# Tuning a minibinder against pyrophosphatase

The target is a pyrophosphatase.

Target sequence: MKFLHNIIGTSYDCTAHEPNRSPVFVLNKLGEEICELSDVFHGIASSEPLNGEVADVIISAIDLLYVMDFTDQQLHGCMTKEELIDSVQTRLGMHSNCSPEYLEEDWFRLIDREPQKHLNLIHHYHGRIIRLCNQPYRSEDVLERLVAQLITQVARMACGEGALHGNCTMATRIKVEQAFNHKVEKWRTKFGL

Starting binder: SARRERRKAFAERAYAKWSELAKERGAKSPRIPWFIRWLARMIEALSSGDDDDLDDDDELLRR

The predicted pose of the binder on its target:
């Protein structure tokens, strides 16, 4: 699975295209996507499959981290695109409950049959992210830690066929990767990339 | 733990890579030295046996 590189690269491309894009807009988008994830989970009328909403939340969370903490590094010519992608991946991996080398696969390795607990944690980390983004000053690494923790909970909600053993099947990995690829391509098209 | 040792080894490899990059790029990018210092702090935390920031929030909210 290679969705992190694609998401972060798209955040870079969006910032290159529109250097003044708003962190507030991305924070609001994250909240909208979490609401849609909750709607799909609770069976409220939605045309979006659960894995699609999982992808949308993860995309928005990573883009928020990028816009808040990496825009300055990009715009002042300090790091290349690949260096920025590597830096974001490294920082997310160090704050996750997963092995940093296999972060994407480890996030989706275990799919929990009790997704309500994960949804509760998603709302909790979302609230902490909102509170942090509204502060005039914040400590180093706090946003990336909260984003990594949010992503971990969101990934565990992904639908999995035959997940009685708690392991992601090959069929589920393919569906998850297809969902990420689809959502990124829609994002790029909508943004004019 | 094995997970902690893997994360430490990863952080040490990243530290070495970014330190070499800083030599090649010189002191023109202030974000590279900051990131190297961040990696050094993470290596120190993982070496001290302090696991709190890896699991505590997740465990607290699973209740």

Every structure and binding outcome here comes from computer prediction, not from measurement.

## 1. Ala11→Val and Leu21→Lys

The starting binder, our first reference, has no reliable pose, so these first-helix residues have no known partners. Do Ala11→Val and Leu21→Lys raise predicted binding? They don't; they lower it. The mutant also lacks a clear pose, so contacts cannot explain the drop.

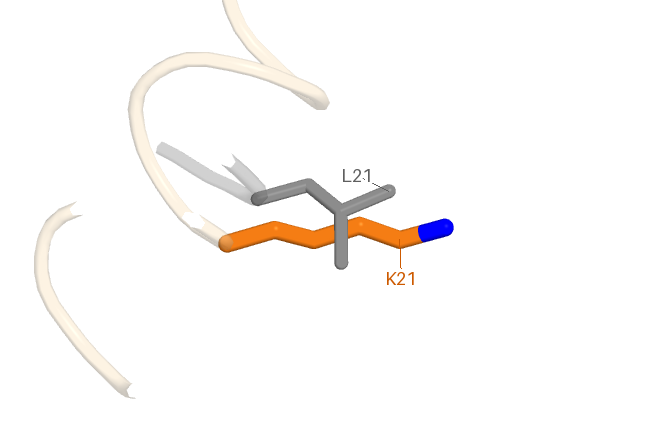
Leu21→Lys, old binder overlaid on the new pose, with the old side chain gray, the new one orange and no target residue (blue elsewhere) near enough to draw. Throughout, dashed lines are the polar contacts of just the one model drawn; the text goes by what most predictions agree on, which may be fewer bonds.

## 2. Leu21→Ser

Is Leu21→Ser, which puts a small polar side chain at the same site, likely to strengthen binding? No, it probably weakens it, and the pose stays uncertain. Serine forms helices less readily than leucine, which may contribute.

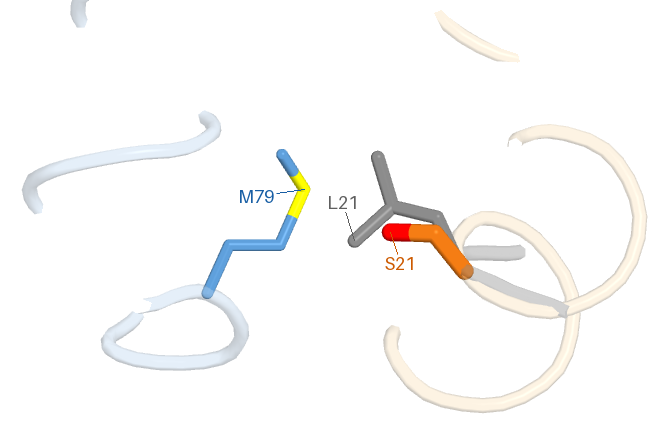
Leu21→Ser near target Met79, with the old binder overlaid on the new pose.

## 3. Trp18→Phe and Ser29→Asn

Neither binder Trp18, in the first helix, nor Ser29, in the following loop, has established contacts. How would binding shift with Trp18→Phe and Ser29→Asn? It would likely weaken. No dependable interface emerges to show which change is responsible.

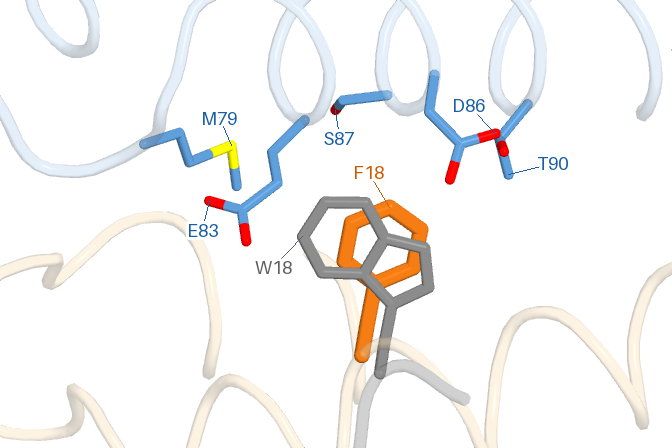
Trp18→Phe with target Met79, Glu83, Asp86, Ser87 and Thr90.

## 4. Arg31→Gly and Arg62→Asp

These arginines, partners unknown, sit in the binder's second and third helices. How do Arg31→Gly and Arg62→Asp alter recognition of the target? Predicted recognition worsens, and the placement remains unresolved. Glycine might loosen the helix, but the charge reversal could matter too.

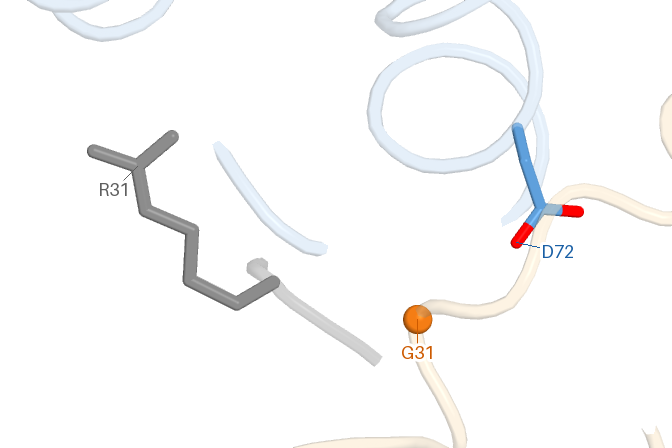
Arg31→Gly near target Asp72, with the old binder overlaid on the new pose.

## 5. Arg3→Asp and Ile32→Val

Binder Arg3 lies in the opening loop and Ile32 in the second helix, both without clear partners. Would Arg3→Asp and Ile32→Val make the binder better? Probably not; it looks worse, with no trustworthy contacts to say why.

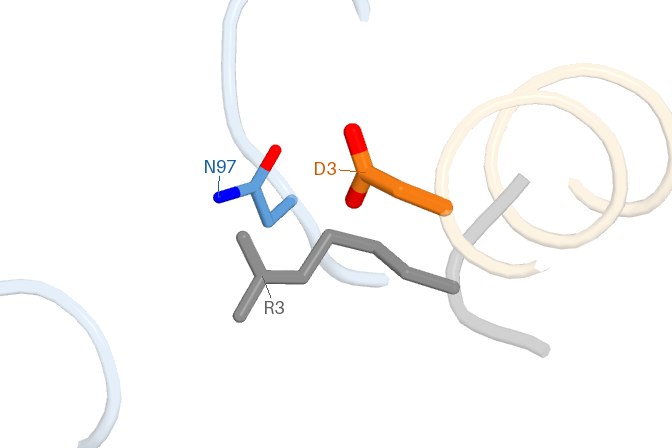
Arg3→Asp beside target Asn97.

## 6. Arg6→Tyr and Ala11→Gly

Both positions belong to the binder's first helix, which still has no defined place on the target. Do Arg6→Tyr and Ala11→Gly raise predicted binding? No, they lower it, and the pose is again uncertain. The starting design remains the reference.

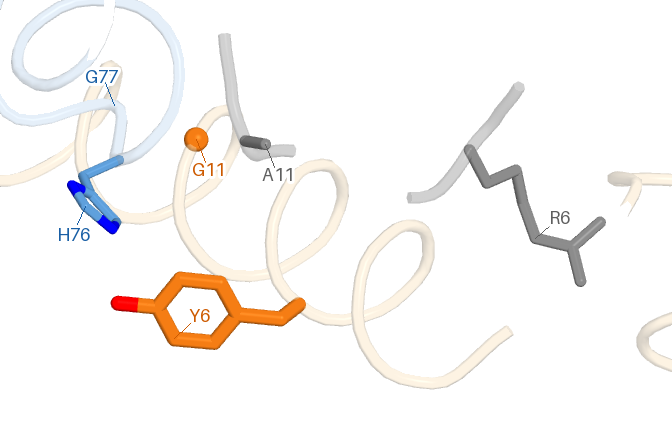
Arg6→Tyr and Ala11→Gly near target His76 and Gly77, with the old binder overlaid on the new pose.

## 7. Arg6→Glu

Is Arg6→Glu, a lone charge reversal at that same unplaced arginine, likely to strengthen binding? Yes, likely. A credible pose appears, with Glu6 resting against target Ser99 and hydrogen-bonding to it. A carboxylate is a good acceptor for serine, and it may also ease repulsion within the binder's arginine-rich opening stretch. This mutant becomes the reference.

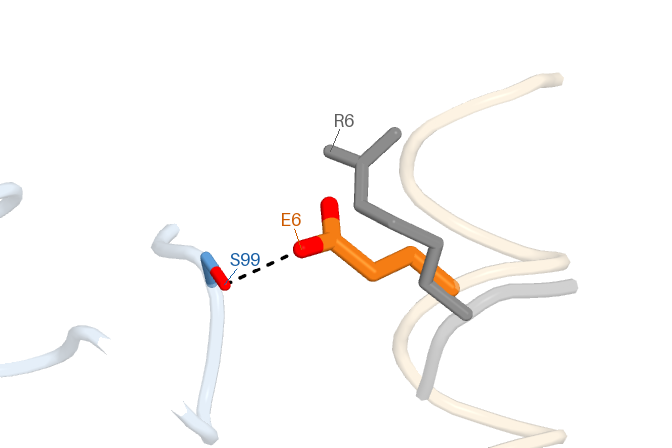
Arg6→Glu with target Ser99.

## 8. Arg3→Leu and Phe10→His

Binder Arg3 now touches target Cys98 and forms a salt bridge with Asp106, though it sits near the like-charged Arg109. Binder Phe10, in the first helix, lies against target Met94, Pro100 and Glu101. How would binding shift with Arg3→Leu and Phe10→His?

It would likely weaken sharply, and the pose dissolves. Leucine cannot form the salt bridge, and histidine is a more polar neighbour for methionine and proline. Either could be the cause.

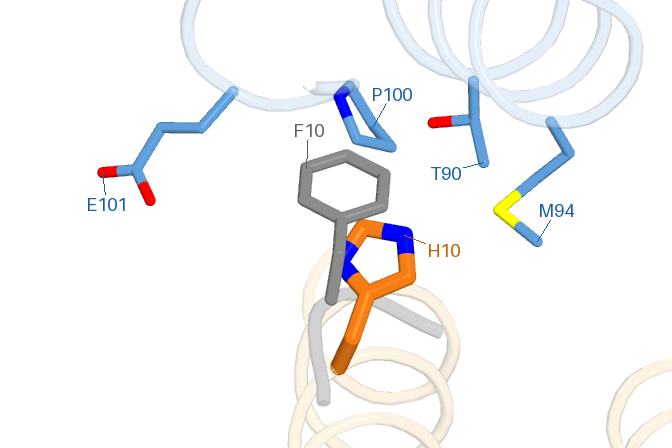
Phe10→His with target Thr90, Met94, Pro100 and Glu101, the mutant overlaid on the earlier pose.

## 9. Trp18→Phe

In the reference, binder Trp18 spreads across target Met79, Glu83, Asp86 and Ser87. How does Trp18→Phe alone alter recognition? Predicted recognition gets much worse, leaving no reliable pose. Being aromatic is apparently not enough: this patch seems to need tryptophan's larger ring system, and perhaps its NH.

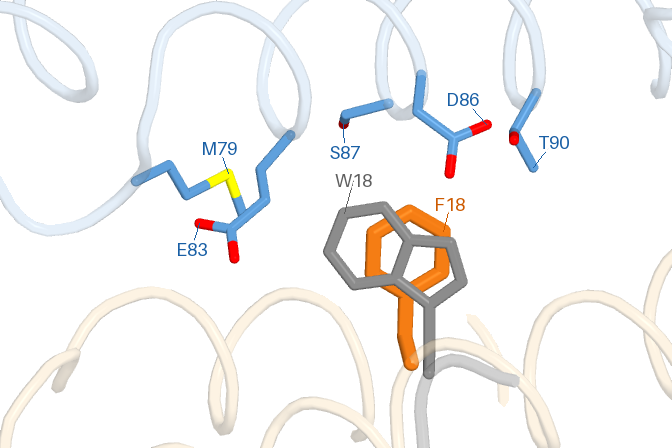
Trp18→Phe with target Met79, Glu83, Asp86, Ser87 and Thr90.

## 10. Arg3→Glu and Ala14→Gln

Binder Arg3 sits by target Asp106 and Arg109, while Ala14, in the first helix, only grazes target Thr90. Would Arg3→Glu and Ala14→Gln make the binder better? Probably, yes, and both are carried forward.

Glu3 finds no lasting partner, but Gln14 hydrogen-bonds to target Asp86 and Thr90. Its amide, both donor and acceptor, plausibly fills a polar gap, although neither change is tested alone. Binder Trp18 and Arg25 gain hydrogen bonds to target Asp86 and the Cys78 backbone, respectively, and binder Met42 meets target Met94. Binder Arg7 loses its bond to the Met94 backbone, and Arg31 its salt bridge with target Asp72.

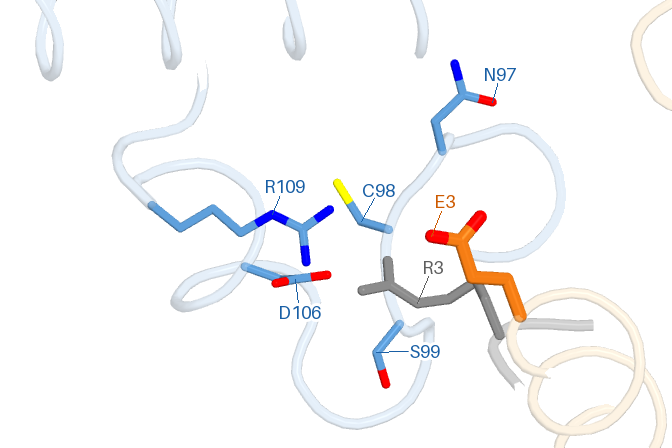
Arg3→Glu with target Asn97, Cys98, Ser99, Asp106 and Arg109.

## 11. Arg7→Ile and Asp57→Ile

Binder Arg7, in the first helix, leans on target Met94 and Pro100 and hydrogen-bonds to the Ser96 backbone. Binder Asp57, in the third, brushes target Arg128 and Arg145. Do Arg7→Ile and Asp57→Ile raise predicted binding? They don't; they lower it greatly.

The pose moves. Ile7 keeps the packing but loses the hydrogen bond, and Ile57 has no steady partner. Position 7 may need a polar tip, though removing an acid near the target's arginines could also hurt.

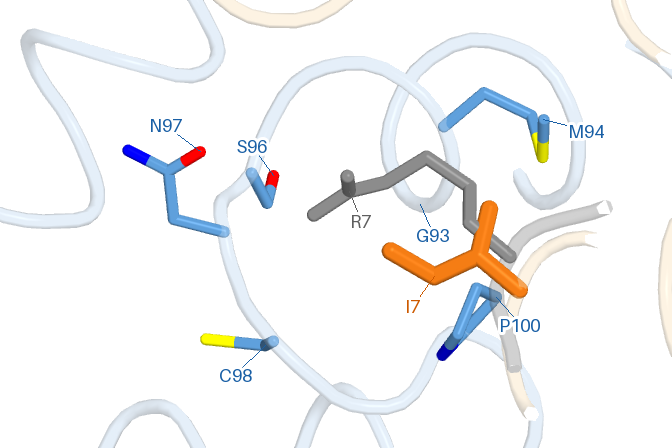
Arg7→Ile with target Gly93, Met94, Ser96, Asn97, Cys98 and Pro100.

## 12. Glu3→Tyr and Arg7→Lys

Binder Glu3 has no stable contact, while Arg7 still meets target Met94, Ser96 and Pro100. Are Glu3→Tyr and Arg7→Lys likely to strengthen binding? Yes, likely, making this the new reference.

The pose shifts. Tyr3 lies along target Asn97, Cys98, Ser99 and Asp106, hydrogen-bonding to Asp106 and Arg109. Its neutral hydroxyl can serve both opposite charges, whereas a charged residue would repel one. Lys7 preserves the packing and bonds to the backbones of target Met94 and Ser96, so either change may help. Binder Arg31 regains target Asp72 and Trp38 gains a hydrogen bond to target Glu144, while binder Trp34 leaves target Arg91.

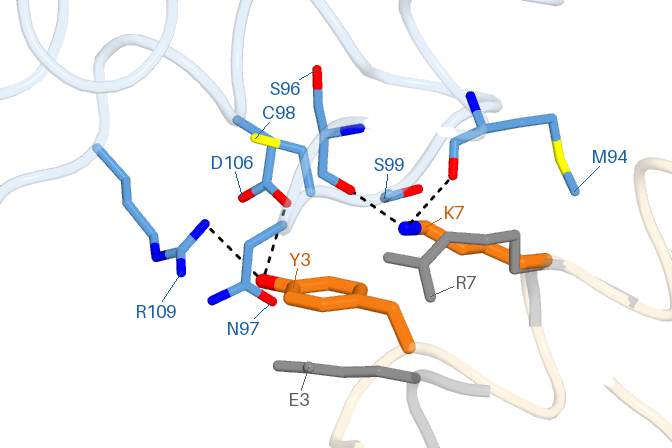
Glu3→Tyr and Arg7→Lys with target Met94, Ser96, Asn97, Cys98, Ser99, Asp106 and Arg109.

## 13. Lys17→Tyr and Trp38→Glu

Binder Lys17, in the first helix, pairs with target Asp86. Binder Trp38, in the second, nestles against target Arg91, Met94 and His95 and hydrogen-bonds to Asp141 and Glu144. How would binding shift with Lys17→Tyr and Trp38→Glu?

It would likely weaken drastically, with no clear pose left. Tyrosine gives up the salt bridge, and glutamate replaces a broad ring with a negative charge beside target acids. Both are plausible causes.

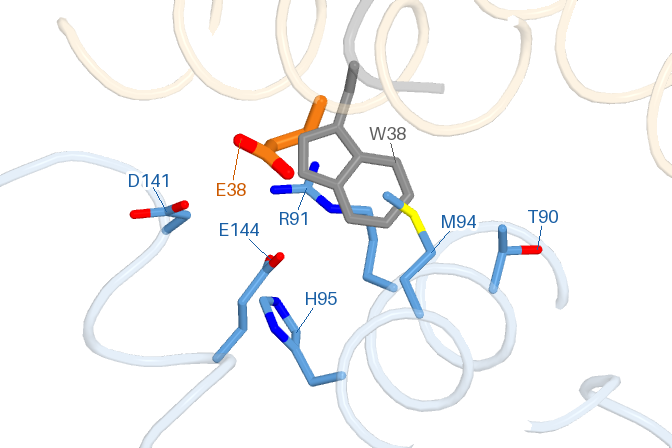
Trp38→Glu with target Thr90, Arg91, Met94, His95, Asp141 and Glu144.

## 14. Arg31→Met and Phe35→Ile

In the binder's second helix, Arg31 pairs with target Asp72 and touches Gln73 and Met79, while Phe35 covers target Ser87, Thr90 and Arg91. How do Arg31→Met and Phe35→Ile alter recognition? Predicted recognition worsens.

Met31 contacts target Gln73, Cys78 and Met79 but forms no salt bridge. Ile35 touches only target Met79, and binder Trp18 loses its hold on target Asp86 and Ser87. Binder Arg41 and Asp57 gain salt bridges to target Glu140 and Arg128, and Trp34 returns to target Arg91, but these apparently cannot offset the losses.

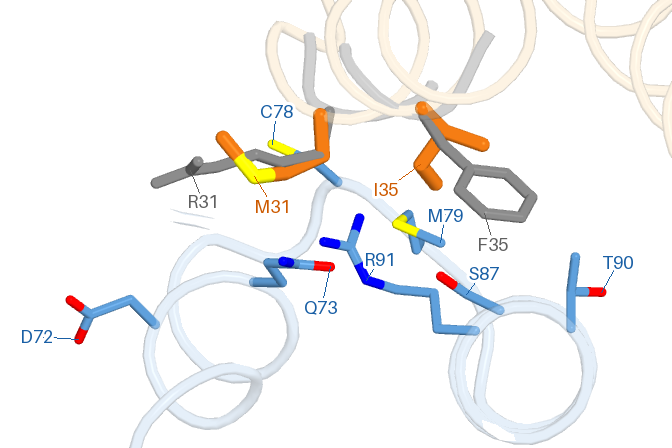
Arg31→Met and Phe35→Ile with target Asp72, Gln73, Cys78, Met79, Ser87, Thr90 and Arg91.

## 15. Glu6→Leu and Leu39→Arg

Binder Glu6 hydrogen-bonds to target Ser99, and Leu39, in the second helix, only skims target Thr90. Would Glu6→Leu and Leu39→Arg make the binder better? Probably not; it looks far worse and loses its defined pose. Leu6 cannot keep the serine bond, though a new charge at position 39 might also disturb the binder's packing.

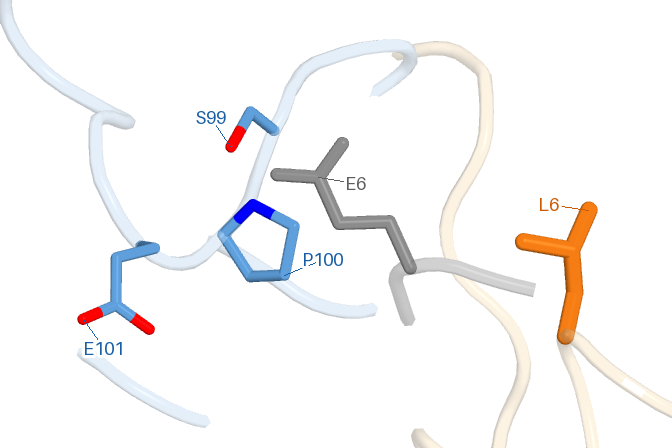
Glu6→Leu with target Ser99, Pro100 and Glu101, the mutant overlaid on the earlier pose.

## What this target wants

Mutant 12 is the best design, carrying Arg3→Tyr, Arg6→Glu, Arg7→Lys and Ala14→Gln. It is predicted to bind far better than the start, with a confidently modelled interface.

Final binder: SAYREEKKAFAERQYAKWSELAKERGAKSPRIPWFIRWLARMIEALSSGDDDDLDDDDELLRR

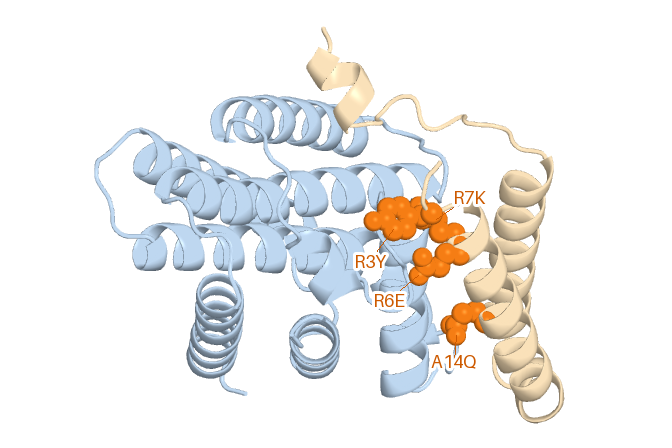
The final complex, target pale blue and binder pale orange, with side chains that differ from the start as orange spheres.

Along the target loop from Ser96 to Arg109, the predictions favor hydrogen-bonding side chains on the binder: tyrosine at 3, glutamate at 6, and a long donor such as lysine at 7. Along the target helix from Glu83 to His95, they favor large aromatics, namely binder Phe10, Trp18, Phe35 and Trp38, with Gln14 reaching target Asp86 and Thr90. Positive binder residues meet the surrounding target acids: Arg13 with Glu101, Lys17 with Asp86, Arg25 with Glu83, Arg31 with Asp72, and Arg41 with Asp141.

The clearest evidence supports Glu6 and Trp18, each tested alone; the rest comes from paired changes and modelled contacts. The predictions argue against shrinking the interface aromatics, placing an acid at binder position 38, or swapping the polar partners at 6, 7 and 31 for hydrophobic ones.